A protein surface that mixes aromatic, aliphatic and charged side chains poses a problem of compromise: a binder must cover the nonpolar atoms without stripping water from polar groups for which it offers no partner. The site considered here, on a Knr4/Smi1-like domain-containing protein from Bacillota, is such a surface, formed from helix, strand and loop. The binder is a 113-residue nanobody. All structures and binding outcomes described here are predicted, and none has been measured.

Target sequence: MVIDMNNISWKRVKPLQNSIEEFEKEQGLTIPNVLKELIQLHNGGRPSPNIFSTLSGKEVEMKALLSYNKQDIENIYKVIGYFKEQFNGKLLPFATEPSGDYFCLNLNNLSIVYWEHETNEISEVAKYGDSAYASFGLRNDES

Starting nanobody sequence: DVQLQASGGGSVQAGGSLRLSCVASQNISSFPGVGWYRQVPGSQRERVALIILGLPYYAGSVEGRFTISRDNAKNSIYLQMNNLKPEDSAVYYCRAFSGGDYWGQGTQVTVSS

Backbone model:
Amino acid sequence: MVIDMNNISWKRVKPLQNSIEEFEKEQGLTIPNVLKELIQLHNGGRPSPNIFSTLSGKEVEMKALLSYNKQDIENIYKVIGYFKEQFNGKLLPFATEPSGDYFCLNLNNLSIVYWEHETNEISEVAKYGDSAYASFGLRNDES
Amino acid sequence: DVQLQASGGGSVQAGGSLRLSCVASQNISSFPGVGWYRQVPGSQRERVALIILGLPYYAGSVEGRFTISRDNAKNSIYLQMNNLKPEDSAVYYCRAFSGGDYWGQGTQVTVSS
Repeated sequence: MVIDMNNISWKRVKPLQNSIEEFEKEQGLTIPNVLKELIQLHNGGRPSPNIFSTLSGKEVEMKALLSYNKQDIENIYKVIGYFKEQFNGKLLPFATEPSGDYFCLNLNNLSIVYWEHETNEISEVAKYGDSAYASFGLRNDES
Repeated sequence: DVQLQASGGGSVQAGGSLRLSCVASQNISSFPGVGWYRQVPGSQRERVALIILGLPYYAGSVEGRFTISRDNAKNSIYLQMNNLKPEDSAVYYCRAFSGGDYWGQGTQVTVSS
């Protein structure tokens, strides 16, 4: 068995039936390259392991990547409108959390942030370029 | 101001079913979140089932047994509870939130072995 080099096995992946470009056109948004490959390869997937550590040592749990297929239950089209309205298009949700919170990308700096549905507050999970960033399955740049 | 009225609780034997209802005094179809919580005396109120931005979320202890739903035309939120266990005994509260936080008065569920 070949082990994925980033140590994440993505289960229940839903092959794309709608293009990422279709989403971008409809929503007036550009999906960052750090996320596009993950969507193309693992759309709607559930990570194993599903518990991730931040640099501060806090553990966070990811349920599933949001699907770009309109007919899928956990699809980004259902949720994107709230984030566009509330955060002026600056936050892109990309994964669900089991209690109803969301993982998002800050579109200005590519940081991974966490939206808490109880408080409507945003907290930083990992900065672009930090060692914890790639552990979430997103590409991390090197100079 | 939104008022929520919870109902449908009662006493049932283990393995039984109940359906809880929560009716809102105003249209809440645009609210980002609705759900059900439960509380046993002396403990913090815990999440049971939510609909957040149209997606359902369940506590692990109830997944596969409980189903949350909503009927926007009736301004109502429902919790179907199947295969009830004694540890499901609690006061169940419905909730709706949209910047503000609105709670129902609670409805008692008692499950006997």

Residues are numbered sequentially along each chain, not by an antibody scheme. Each trial applies substitutions to the reference, the best design so far. The first reference is the starting nanobody, which has no reliably predicted binding mode.

Trial 1 combines Ser30→Phe in CDR1, Ile52→Thr in CDR2 and Phe97→Ile in CDR3, and is strongly favored by the calculation. A defined complex emerges, in which Thr52 hydrogen-bonds to the target's Gly100 backbone and Tyr102, and rests against Gly100 and His117. Ile97 meets the target's His117 and Glu118, while Phe30 finds no consistent partner. Threonine retains the branched shape of isoleucine but adds a hydroxyl, which plausibly suits this polar spot, although no single substitution can be credited. All three enter the reference.

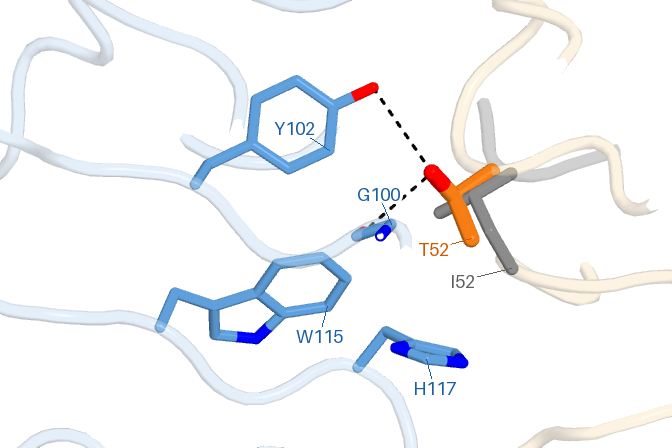
Ile52→Thr beside target Gly100, Tyr102, Trp115 and His117, with the old side chain gray, the new one orange and target residues blue. Throughout, dashed lines are the polar contacts of just the one model drawn; a bond that most other predictions lack is treated as absent in the text.

In trial 2, Leu50→Asp, Leu53→Ile and Tyr57→Phe, all in CDR2, have a large negative predicted effect. In the reference, Leu50 touches the target's His117, Leu53 lies among its Val79, Tyr82, Phe83, Tyr102 and Trp115, and Tyr57 contacts its Gly100 and hydrogen-bonds to Tyr102. The variant has no dependable pose. Burying a carboxylate at position 50 could be costly, but the three effects cannot be separated.

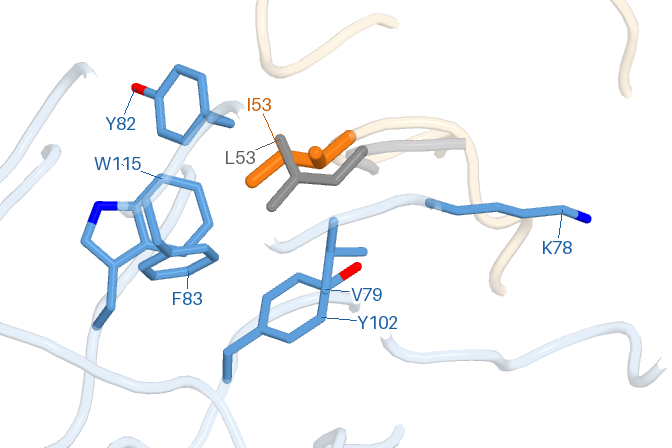
Leu53→Ile among target Lys78, Val79, Tyr82, Phe83, Tyr102 and Trp115.

Trial 3 introduces Pro32→Leu in CDR1 with Gly54→Tyr and Tyr57→Asp, a set the calculation strongly disfavors. The binding mode becomes uncertain, and with it the fit of position 32 against the target's Tyr82 and Trp115. Replacing proline and glycine may reshape both loops, while aspartate puts a charge where an aromatic ring lay against the target's Gly100.

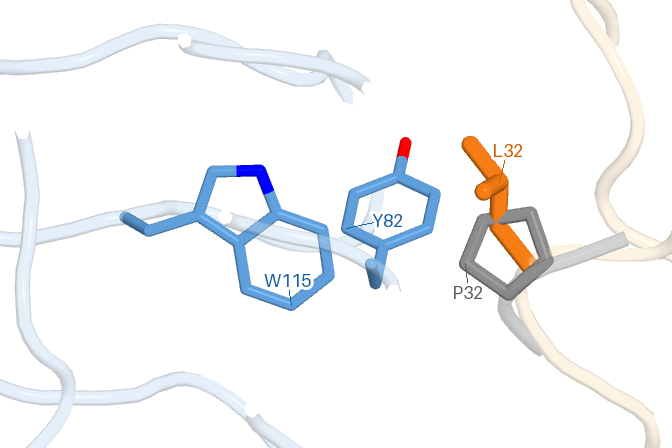
Pro32→Leu near target Tyr82 and Trp115, with the variant laid onto the reference pose.

Leu50→Val alone, in trial 4, is also heavily disfavored. Leucine reaches the target's His117, whereas the valine variant cannot be placed with confidence. Since both residues are nonpolar, the position appears to need leucine's length or shape as well as its hydrophobicity.

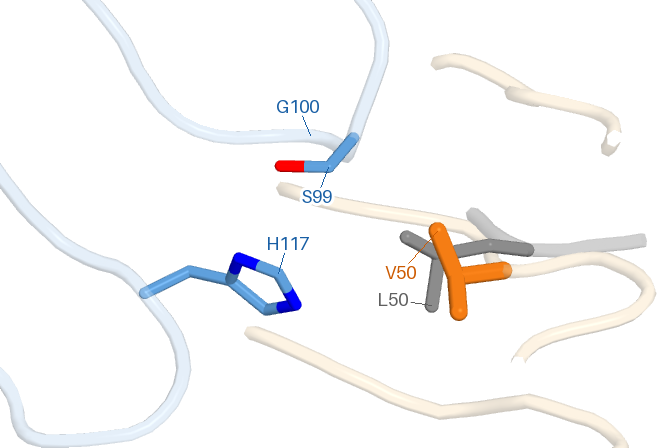
Leu50→Val near target Ser99, Gly100 and His117.

For Arg95→Tyr in CDR3, trial 5, the predicted effect is strongly negative. Arginine forms a salt bridge with the target's Glu118, which tyrosine only grazes. A neutral ring probably leaves that carboxylate poorly compensated.

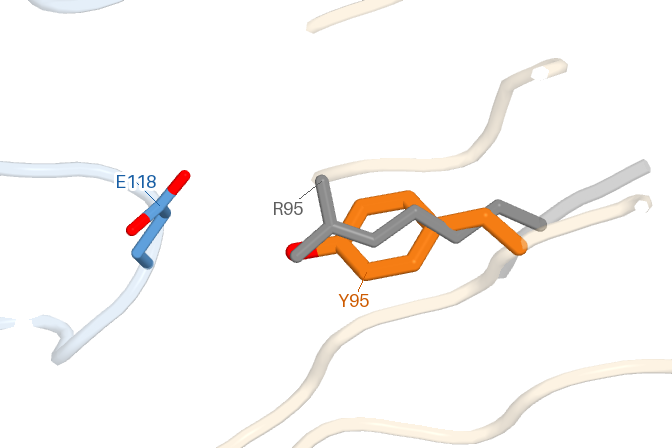
Arg95→Tyr beside target Glu118.

Trial 6 makes the substitution Gly54→Arg, and the calculation disfavors it. Glycine scarcely reaches the target's Lys78, whereas arginine lies against it. The added contact brings two positive charges together and removes glycine's backbone freedom, either of which could outweigh the extra packing.

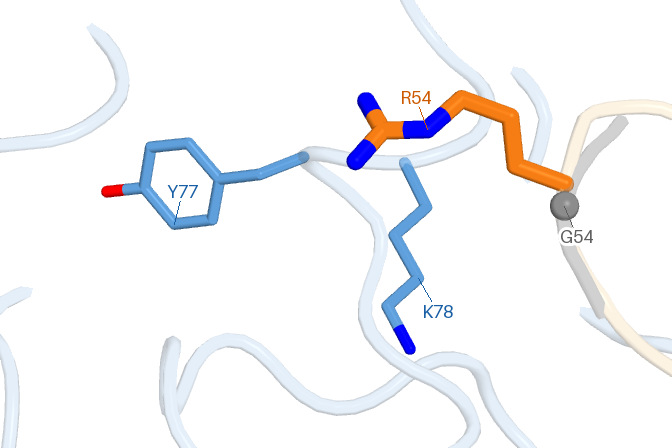
Gly54→Arg beside target Tyr77 and Lys78.

Trial 7 takes Tyr57→Phe by itself, with a large positive predicted effect. Without its hydroxyl, the ring gives up the hydrogen bond to the target's Tyr102 but extends its contact from Gly100 to Lys63, Thr96 and Pro98. Elsewhere, the binder's Thr52 keeps only its backbone hydrogen bond to Tyr102, and framework Arg47 loses a hydrogen bond to the target's Pro98 backbone and contact with Ser99. Broader nonpolar packing seems to be worth more than these interactions. Phe57 joins the reference, and its presence in trial 2 shows how a useful substitution can be masked by its companions.

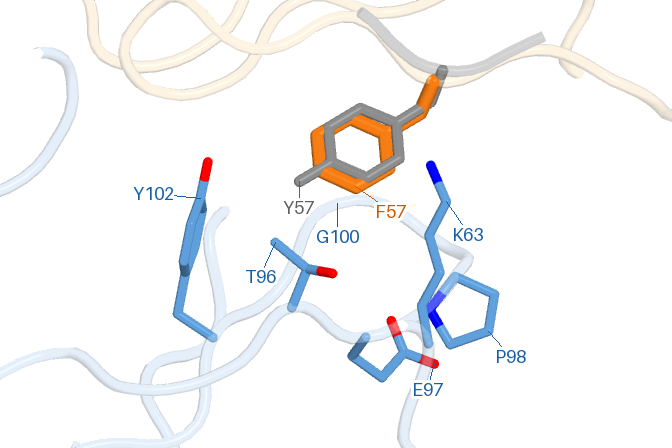
Tyr57→Phe among target Lys63, Thr96, Glu97, Pro98, Gly100 and Tyr102.

Pro32→Leu, Leu55→Phe and Phe57→Asn make up trial 8, which is strongly disfavored by the calculation. Leu55, in CDR2, ordinarily fits against the target's Glu74, Lys78, Val79 and Tyr102, but no clear pose survives here. A bulkier ring might crowd that space, though the changes at 32 and 57 could equally be responsible.

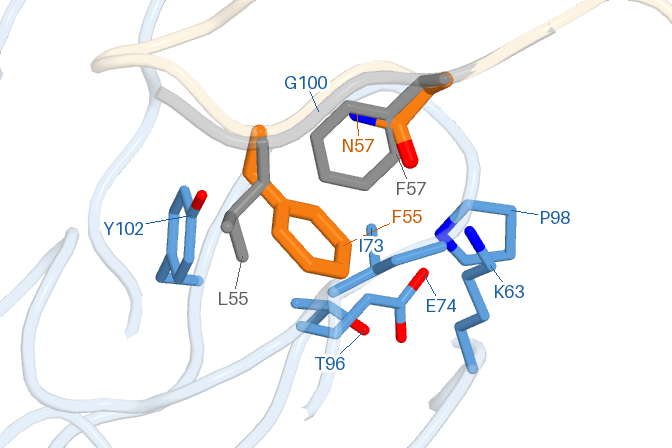
Leu55→Phe and Phe57→Asn near target Ile73, Glu74, Thr96, Pro98 and Tyr102, with the variant laid onto the reference pose.

Trial 9 isolates Phe57→Asn, and the predicted effect is sharply negative. The complex persists, but asparagine merely brushes the target's Lys63, Glu97, Pro98 and Gly100. A small polar amide apparently cannot replace the broad face of a phenyl ring.

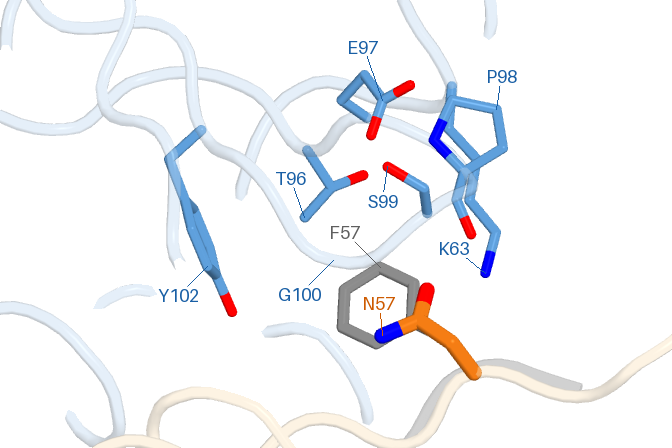
Phe57→Asn near target Lys63, Thr96, Glu97, Pro98 and Gly100.

The calculation strongly disfavors trial 10, comprising Thr52→Ile, Leu53→Ala and Leu55→Thr. Isoleucine cannot supply the hydroxyl that Thr52 presents near the target's Gly100, and both leucines beside the target's Val79 are shortened at once. The pose is no longer defined, and the loss cannot be assigned to one position.

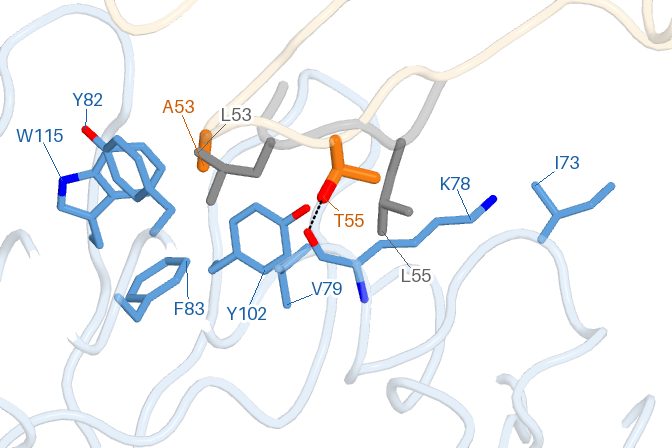
Leu53→Ala and Leu55→Thr near target Lys78, Val79, Tyr82, Phe83 and Tyr102.

Trial 11 repeats Arg95→Tyr on the Phe57 reference, and the predicted effect is again negative, though less severe. The salt bridge to the target's Glu118 gives way to a marginal contact. The binder's Phe57 gains packing against the target's Tyr102, but this does not appear to make up for the lost charge pair.

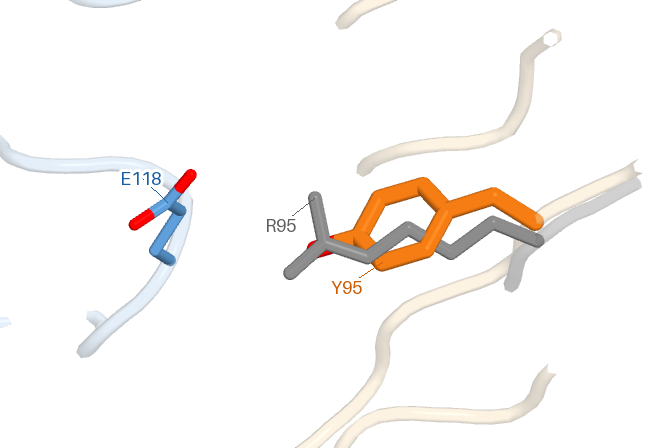
Arg95→Tyr next to target Glu118.

With Pro32→Ser, Leu55→Thr and Phe57→Lys, trial 12 is disfavored by a wide margin. Three nonpolar contact residues become polar or charged, and the nanobody has no settled position. Lost hydrophobic packing is a likely cause, perhaps compounded by placing lysine near the target's Lys63.

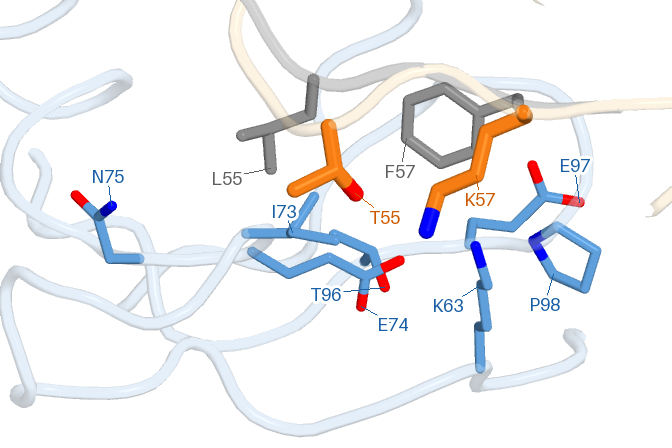
Leu55→Thr and Phe57→Lys near target Lys63, Glu74, Thr96 and Pro98, with the variant laid onto the reference pose.

In trial 13, Leu53→Glu, Leu55→Glu and Phe57→Tyr give a strongly negative predicted effect, and no reliable complex is found. On the reference pose, one carboxylate would face the target's aromatic cluster and the other its Val79 and Glu74, suggesting costs in desolvation and repulsion. The third substitution also undoes the change made in trial 7.

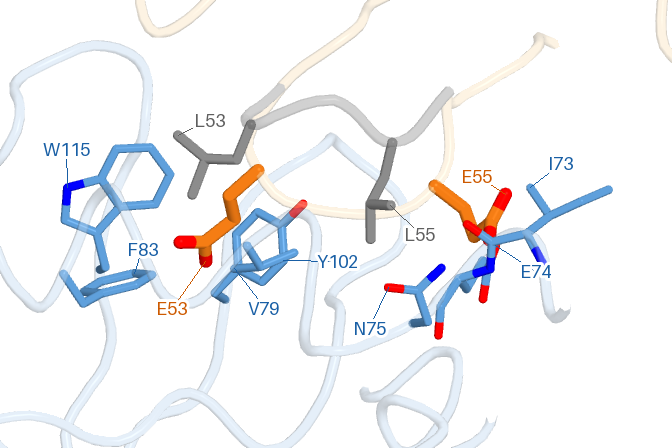
Leu53→Glu and Leu55→Glu near target Glu74, Val79, Phe83, Tyr102 and Trp115, with the variant laid onto the reference pose.

Trial 14 joins Pro32→Ser, Thr52→Leu and Leu55→Asn, and is strongly disfavored. The substitutions remove the hydroxyl near the target's Gly100 while adding polar groups where nonpolar residues met its Trp115 and Val79. This reversed pattern of polarity may explain why the pose is lost.

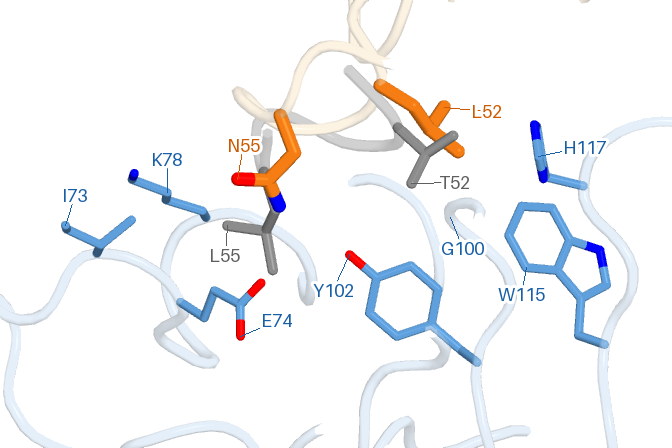
Leu55→Asn and Thr52→Leu near target Glu74, Lys78, Gly100, Tyr102 and His117.

Trial 15 applies Leu53→Ala alone, which is favored by the calculation. Alanine still touches the target's Tyr82, Phe83 and Tyr102 but no longer reaches Val79 or Trp115. In CDR1, Phe30 now meets the target's Glu85, and Pro32 exchanges Tyr82 for His117 and Asn120, while Phe57 in CDR2 leaves Lys63. The smaller side chain may let the loops settle more comfortably, and the result implies that trial 10 suffers from its other substitutions or from their combination. Ala53 is carried forward.

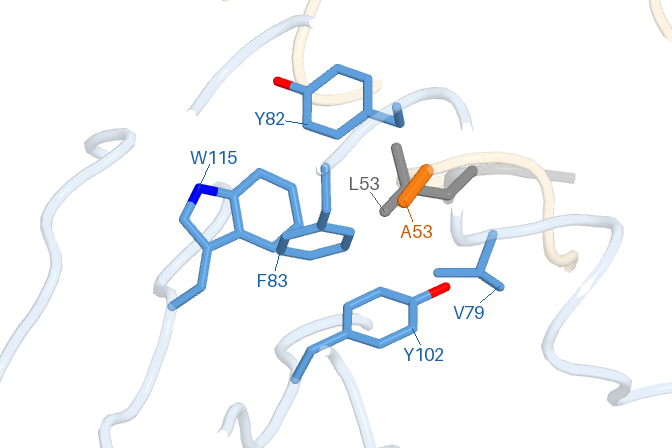
Leu53→Ala among target Val79, Tyr82, Phe83, Tyr102 and Trp115.

This variant is the best design overall, with a confidently modelled interface and a large predicted improvement on the start. It carries Ser30→Phe, Ile52→Thr, Leu53→Ala, Tyr57→Phe and Phe97→Ile.

Final nanobody sequence: DVQLQASGGGSVQAGGSLRLSCVASQNISFFPGVGWYRQVPGSQRERVALITAGLPFYAGSVEGRFTISRDNAKNSIYLQMNNLKPEDSAVYYCRAISGGDYWGQGTQVTVSS

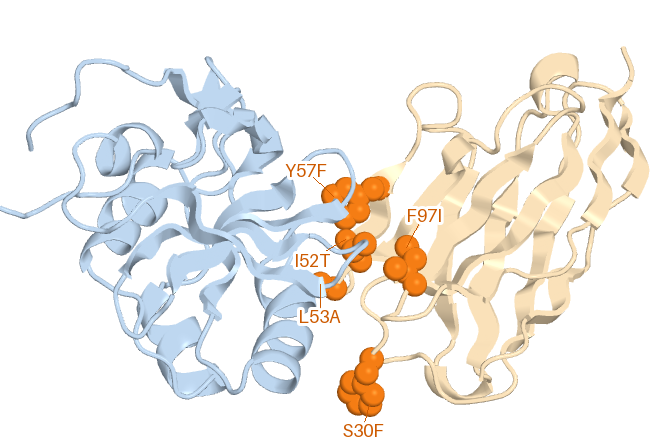
The whole final complex, with the target pale blue, the binder pale orange and side chains that differ from the start as orange spheres.

Against this target, the predictions favor an interface centred on CDR2. They prefer leucine at 50 against the target's His117, a small nonpolar residue at 53 against its Tyr82, Phe83 and Tyr102, and phenylalanine at 57 over its Thr96, Gly100 and Tyr102. Outside that loop, they favor arginine at 95 to pair with the target's Glu118, which framework Arg47 also engages in the final model. The binder's hydrogen-bonding Thr52, nonpolar Leu55 and Pro32, and peripheral Phe30 and Ile97 complete the interface, although none is tested alone.

The calculations argue against shortening Leu50, replacing Arg95 with a neutral ring, putting arginine at 54 beside the target's Lys78, or making position 57 polar, even by one hydroxyl. Combinations that bring charged or polar groups to the nonpolar contacts are also consistently disfavored.